# Reading a Nanobody Interface, Side Chain by Side Chain

The starting design was a nanobody whose three CDR loops lay against strands, loops and helical residues of a bacterial Zn-ribbon domain-containing OB-fold protein. All structures and binding outcomes here were computed, not measured.

Target: MAWTKPIPVVEKVMKPFWEGLKNHRFLLMKCNECGAWYWPATYCRNHRNKPFFGSLSWTDASGQGKIISFNVTRVAMRPAFKDETPYVYALIQLSEGPIISSNIINCPAESVHIDMPVRVVYRDVAEINLTIPYFEPL

Starting nanobody: QVQLVESGGGLVQPGGSLRLSCAASRSLFEFLYIGWYRQAPGKERESVASHVDFLPPKYADSVKGRFTISRDNAKNTVYLQMNSLKPEDTAVYYCTTIEIISLKSSWGQGTQVTVSS

Computed backbone of the complex, before any changes:
């Protein structure tokens, strides 16, 4: 199942987010006038009469939030190997307001709960020149 | 351990088409990255086509417009459709994956594609 379906316009708008991750910076879009945060948006919802991207800027954010929803998926046993490594996929409400989805790591799946505070953990994947923003307990 | 088995290679005339298949031993939803590399005799491996789960597919300049990566999630199979084949596409083609959490990579054994005039 596709959680986010990339399209050319969304991909271009999100480029600063992904480039920031390579430098271990967690960037969100912030309204230059009222300070509202987005991930992403093309305009500030509080200033609908602003006609262009110039009213929002990619800004360093905390990389912190709390789990508002999650799913634990247990991988079926693999041939010749009995290792059940559960995957925790969560919706995280960032302290700044926007919601991001990612995997929760560095903790037992059983310890994950609603409202659990979390922070971003950067995982560099040099082979494909990409950094993945997973989250771990705060 | 992820197992990847490529098939569909062979001998084809210039201008012809082939479809490569890569059967994975696990659900394709467990992979962050699925890609095709090739290695011609005496050359280093090069990325041909790839897909990171949340990004659009990416292609080497030498194959853009001719090759298409795709997948069948129900069959846990990744495809490479190769059209308008040229002698310079002759190589062993490898399927590769990176797992979503562990970020471990896996490689298939490869399938030979030969384009001869």
């Amino acid at each position: 199942m596709a959680w986010t379906k990339p399209i050319p316009v969304v991909e271009k708008v999100m480029k600063p987010f992904w480039e920031g991750l390579k430098n271990h910076r967690f960037l969100l879009m912030k309204c230059n006038e009222c300070g509202a945060w987005y991930w992403p948006a093309t305009y500030c919802r509080n200033h609908r009469n602003k006609p262009f991207f110039g009213s929002l800027s990619w800004t360093d954010a905390s990389g912190q939030g709390k789990i508002i929803s999650f799913n634990v998926t247990r991988v079926a046993m693999r041939p010749a190997f009995k290792d059940e490594t559960p995957y925790v996929y969560a919706l995280i409400q960032l302290s700044e307001g926007p919601i991001i989805s990612s995997n929760i790591i560095n903790c037992p799946a059983e310890s994950v709960h609603i409202d659990m505070p979390v922070r971003v953990v950067y995982r560099d994947v040099a082979e494909i020149n990409l950094t993945i923003p997973y989250f771990e307990p705060l | 351990q992820v197992q990847l088995v490529e098939s569909g290679g062979g001998l084809v005339q210039p201008g012809g088409s082939l479809r490569l298949s890569c059967a994975a031993s696990r659900s394709l939803f467990e992979f962050l990255y699925i890609g095709w590399y090739r290695q011609a005799p005496g050359k280093e491996r090069e990325s041909v086509a790839s897909h990171v789960d949340f990004l659009p597919p990416k292609y080497a300049d030498s194959v853009k417009g001719r090759f298409t990566i795709s997948r069948d999630n129900a069959k846990n199979t990744v495809y490479l459709q190769m059209n308008s084949l040229k002698p310079e596409d002759t190589a062993v083609y490898y399927c590769t994956t990176i797992e979503i959490i562990s970020l471990k990579s896996s490689w298939g054994q490869g399938t030979q594609v030969t384009v001869s005039s």

Numbering runs sequentially along each chain, without an antibody scheme. In CDR1, R26, L32 and Y33 met target R78, I132 and I128, respectively. In CDR2, F54 covered target W18, L130 and I132, with P56 beside target P6 and E11. CDR3 set I101 and L103 against the target's strands and reached its E127 through S105. All substitutions were in the nanobody.

## 1. R26H/F29R/I100T

R26 lay against target R78, F29 had no persistent contact, and the backbone of I100 hydrogen-bonded to target Y134. Predicted affinity increased, making this mutant the best design so far.

H26 and R29 made no lasting contacts, while T100 rested against target Y87. Separating two positive charges may have helped, although no substitution could be credited alone.

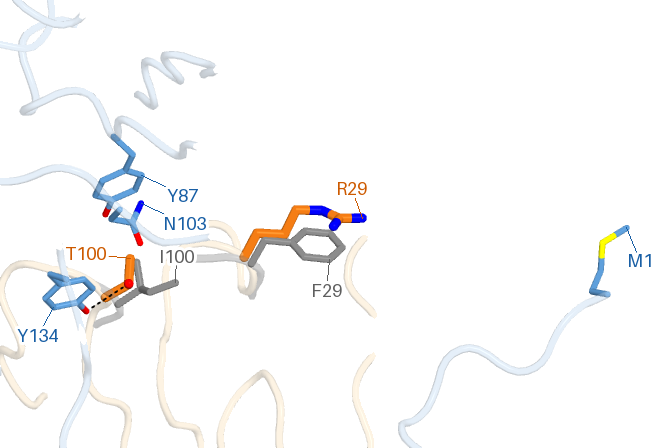
I100T and F29R near target M1, Y87, N103 and Y134, with old side chains gray, new ones orange and target residues blue. Only one of the repeated predictions is pictured each time, with dashes for its possible hydrogen bonds; only those that persist from model to model count as bonds in the text.

## 2. E30V/Y33W/L103W

E30 touched target V75 and Y87, Y33 touched I128, and L103 lay across R123 and V125. Predicted affinity decreased sharply, and the mutant was set aside.

No reliable binding arrangement emerged. The tryptophans may have crowded the interface, but losing E30 could also have mattered.

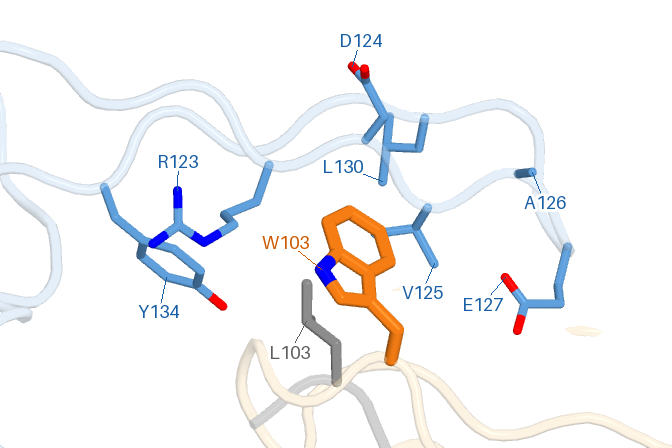
L103W, overlaid on the earlier pose, near target R123, V125 and Y134.

## 3. P56T

P56 at this point touched only target E11. Threonine increased predicted affinity and was carried forward.

T56 contacted target P6, P8 and E11, hydrogen-bonding to E11 through both backbone and side chain. Neighboring L55 also settled against E11. Proline has neither a backbone NH nor a hydroxyl, so threonine probably helped by offering both to the glutamate while keeping a methyl group for the target's prolines.

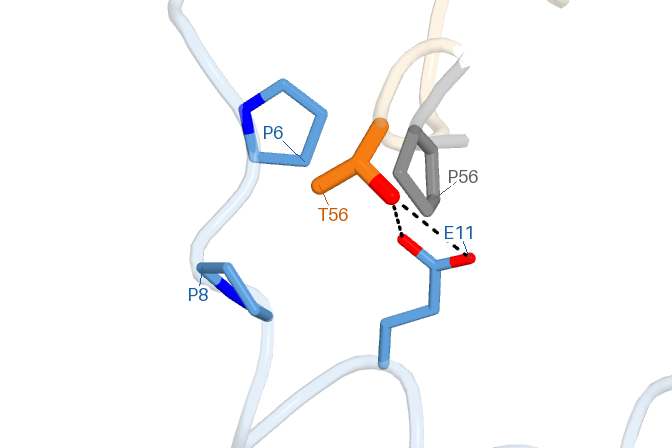
P56T beside target P6, P8 and E11.

## 4. L103D/S105R

L103 covered target R123 and V125, while S105 only grazed E127. The pair brought a large decrease in predicted affinity and was dropped.

The complex could not be modelled with confidence, although both new charges looked complementary to the target. Aspartate may have been a poor replacement for leucine's nonpolar surface, or arginine too long for its site.

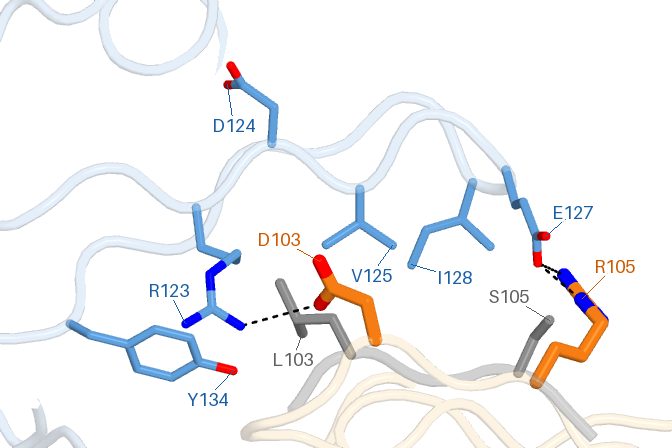
L103D and S105R near target R123, V125 and E127.

## 5. L55I

L55 rested against target E11. With its isomer in place, predicted affinity decreased steeply, so leucine stayed.

I55 merely brushed target P6, E11 and L130. T56 lost target P8, and I98 lost target V125. Isoleucine branches closer to the backbone than leucine, which may have unsettled the loop.

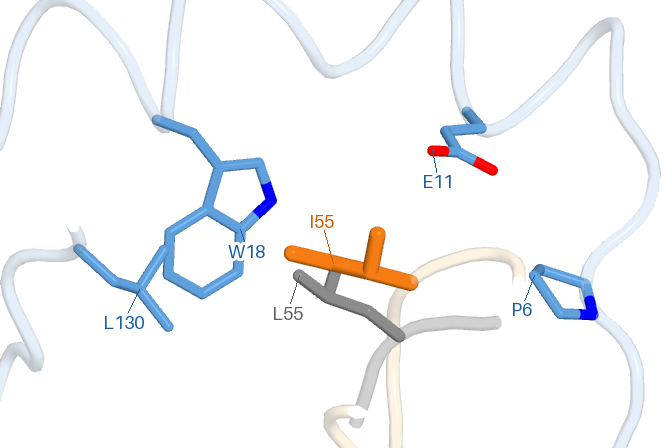
L55I among target P6, E11, W18 and L130.

## 6. L55V

The same leucine, lying against target E11, was shortened to valine. Predicted affinity again decreased greatly, and L55 was retained.

V55 hardly reached target P6 and E11, and T56 lost its packing against P8 and E11. A hydrogen bond gained between H26 and target R78 did not compensate. Both β-branched replacements disturbed T56, suggesting that leucine's shape helped position its neighbor.

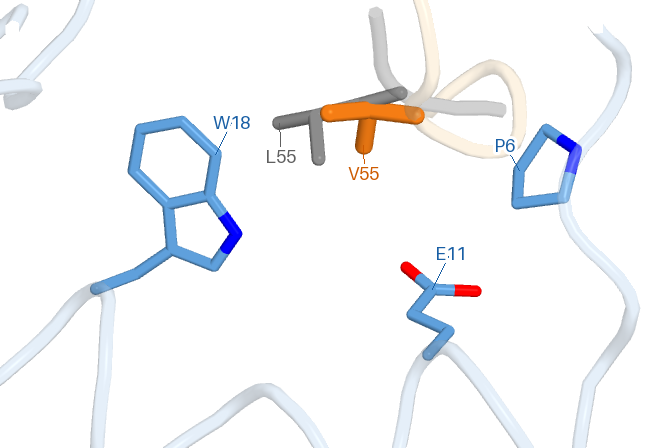
L55V near target P6, E11 and W18.

## 7. I101V/S105T

I101 sat against target Y87, N103 and I105, with a backbone hydrogen bond to Y134. S105 skimmed target E127. An increase in predicted affinity made this the best design so far.

V101 preserved those contacts with one carbon fewer, and T105 hydrogen-bonded to E127, although E30 lost target Y87 and I98 lost V125. A better-placed hydroxyl, an easier fit for valine, or both could explain the gain.

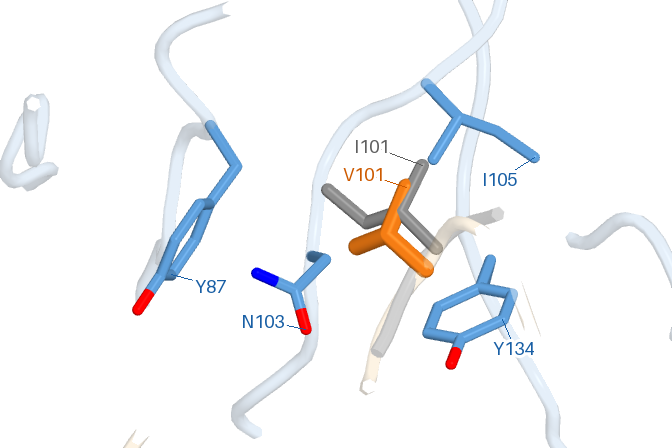
I101V against target Y87, N103, I105 and Y134.

## 8. T105D

T105 hydrogen-bonded to target E127. Aspartate caused a large decrease in predicted affinity and was not kept.

The nanobody found no dependable placement. Replacing a hydrogen-bond donor with a carboxylate probably turned attraction to E127 into repulsion.

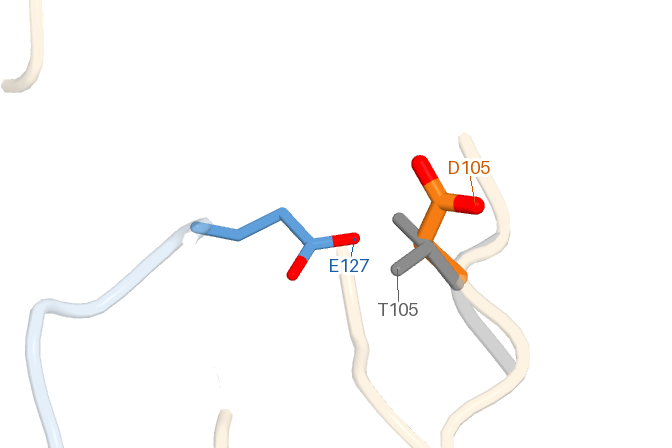
T105D, overlaid on the earlier pose, beside target E127.

## 9. E30L/Y33W/V101I

E30 now formed a salt bridge with target R78, and Y33 touched I128. V101 met target Y87, N103 and I105 and bonded to Y134. Predicted affinity decreased markedly, leaving the best design so far unchanged.

The nanobody shifted. L30 met Y87 in place of R78, W33 still touched I128, and I101 kept its neighbors without the backbone bond. In CDR2, F54 lost target I132, T56 lost P6, and K58 lost a salt bridge to E11. The missing charge or added bulk may have displaced the whole interface.

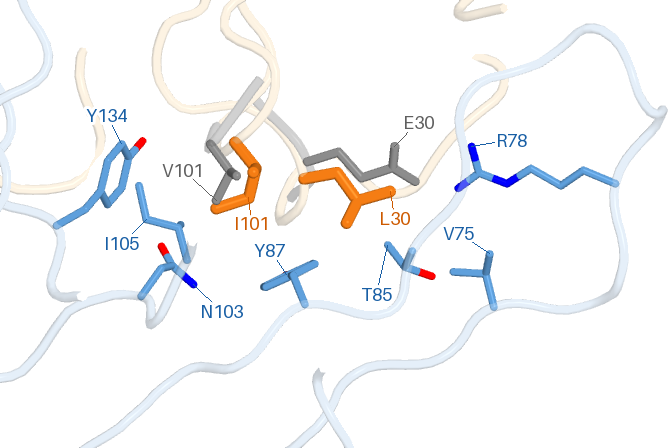
V101I and E30L near target R78, Y87, N103, I105 and Y134.

## 10. E30D/D53G/F54V

E30 paired with target R78, D53 grazed M1 and P6, and F54 covered W18 and I132. Together the substitutions decreased predicted affinity and were discarded.

D30 hydrogen-bonded to target Y87 instead, while G53 and V54 made no lasting contacts. Aspartate was perhaps too short for R78, and valine too small for the hydrophobic patch. New contacts, including a backbone bond between Q1 and target E84, did not offset the losses.

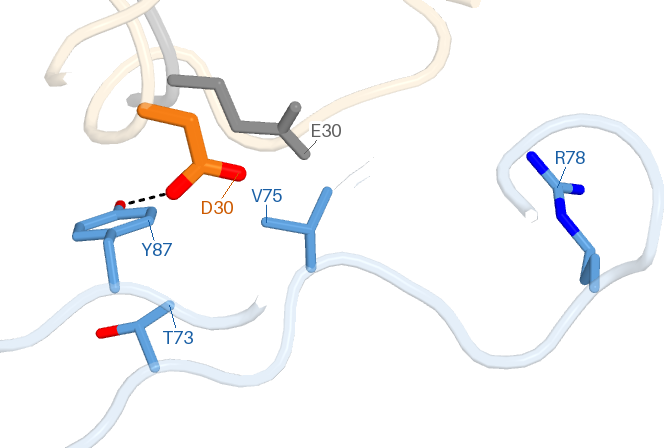
E30D near target T73, V75, R78 and Y87.

## 11. L103Y

L103 nestled against target R123, V125 and Y134. Predicted affinity decreased drastically with tyrosine, so leucine remained.

No trustworthy complex was obtained. Read alongside the mutants carrying tryptophan and aspartate here, this single substitution suggested a site suited to a medium-sized aliphatic side chain.

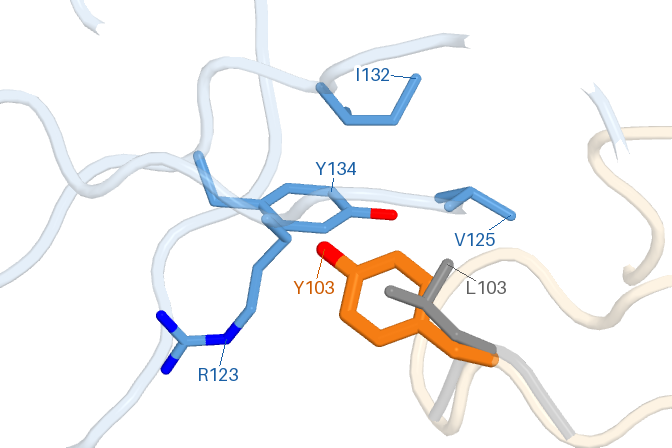
L103Y, overlaid on the earlier pose, near target R123, V125, I132 and Y134.

## 12. L55E/T56S

L55 leaned on target E11, while T56 touched P6 and P8 and bonded twice to E11. This mutant decreased predicted affinity and was not adopted.

E55 put a negative charge beside E11, and S56 kept only a hydrogen bond to it. The salt bridges of E30 and K58 vanished, as did the contact between L103 and target Y134. Repulsion and the missing methyl group were both plausible causes.

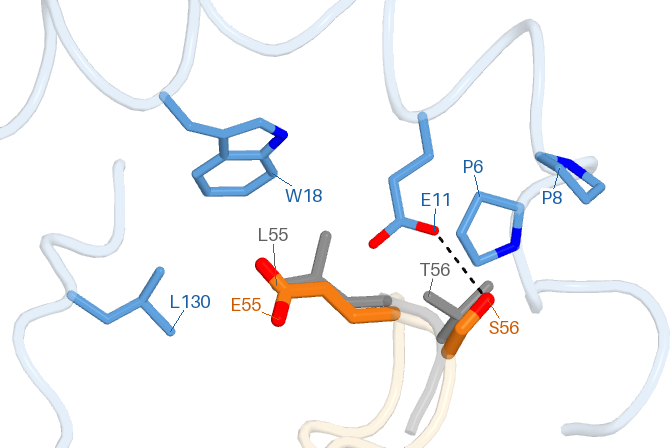
T56S and L55E near target P6, P8 and E11.

## 13. H26Q/V52T/E99W

H26 by now touched and hydrogen-bonded to target R78, V52 met L130, and E99 had no regular partner. Predicted affinity decreased, and the best design so far stood.

Q26 only brushed target R78 and F81, and the more polar T52 let go of L130. W99 reached target F81 and E84, and L55, T100 and S102 also gained contacts. These additions apparently counted for less than what was surrendered.

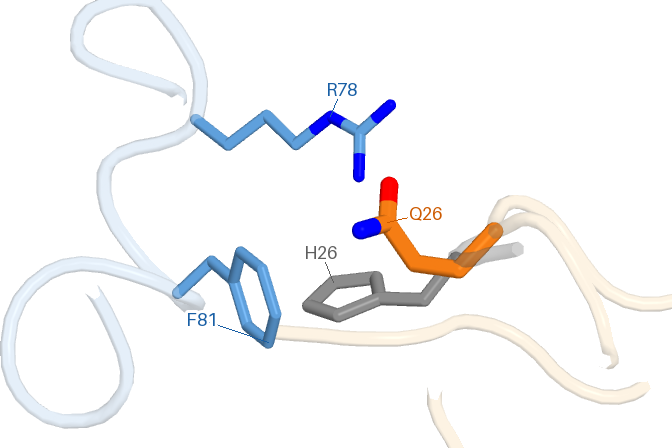
H26Q beside target R78 and F81.

## 14. T56I/V101T

T56 engaged target P6, P8 and E11, while V101 touched Y87, N103 and I105 and bonded to Y134. A steep decrease in predicted affinity ruled out this pair.

The nanobody moved on the target. I56 kept P6 and the backbone bond to E11 but lost P8 and the side-chain bond. T101 kept its bond to Y134 but lost Y87. Removing a hydroxyl beside an acid and adding one at a largely nonpolar site may both have hurt.

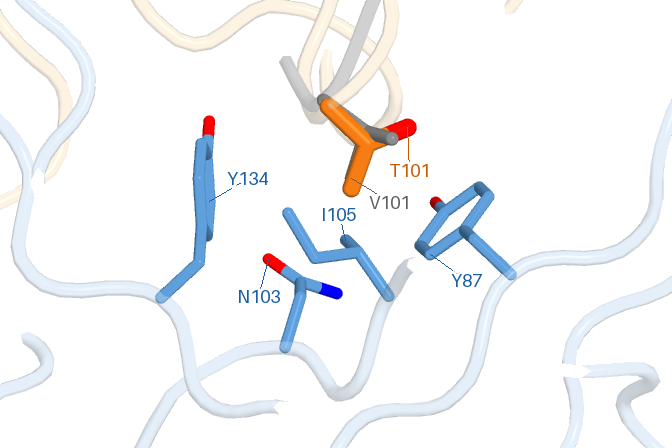
V101T among target Y87, N103, I105 and Y134.

## 15. D53L/F54M/L55F

D53 lightly touched target M1 and P6, F54 spanned W18 and I132, and L55 met E11. Predicted affinity decreased, and the substitutions were left behind.

L53 had no stable partner, M54 retained only W18, and F55 spread over E11, W18 and L130. Despite some gains elsewhere, V52 lost target L130, T56 lost P6, and E30 lost its salt bridge. The ring at 55 may have made its contacts at its neighbors' expense.

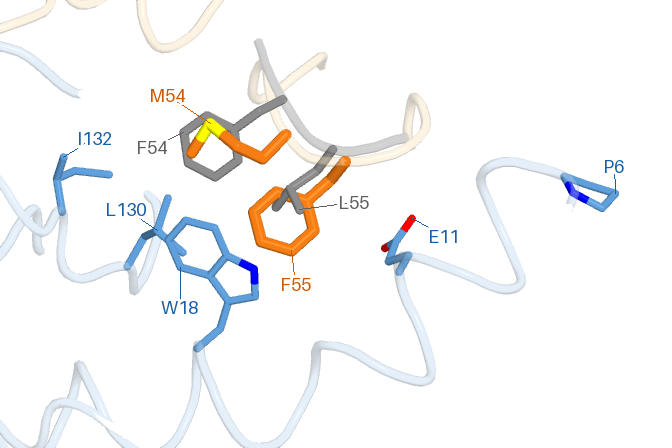
L55F and F54M near target E11, W18, L130 and I132.

## The final design and what the target favors

Mutant 7 was the best overall, carrying R26H/F29R/P56T/I100T/I101V/S105T. Its interface was modelled confidently, and its predicted affinity was far above that of the start.

Final nanobody: QVQLVESGGGLVQPGGSLRLSCAASHSLREFLYIGWYRQAPGKERESVASHVDFLTPKYADSVKGRFTISRDNAKNTVYLQMNSLKPEDTAVYYCTTIETVSLKTSWGQGTQVTVSS

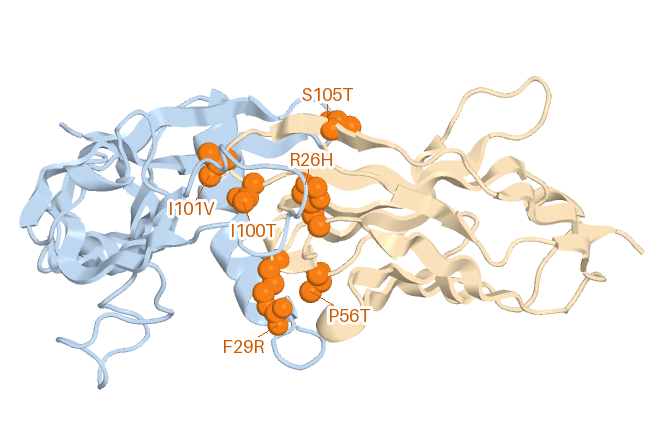
The final complex, with the target pale blue, the nanobody pale orange and side chains that differ from the start as orange spheres.

The predictions favored small hydroxyl side chains facing the target's glutamates: T56 at E11, supported by K58, and T105 at E127. Target R78 was best served by H26 and E30. Nonpolar contacts carried the rest, with aromatic F54 on target W18 and I132, V52 on L130, compact V101 against Y87, N103 and I105, and L103 against R123, V125 and Y134. Leucine at 55 appeared to support T56. The evidence was most direct at 55, 56, 103 and 105, where single substitutions were tried.

The predictions argued against acids facing target E11 or E127, β-branching at 55, aromatic or charged residues at 103, and giving up the ring at 54 or the glutamate at 30.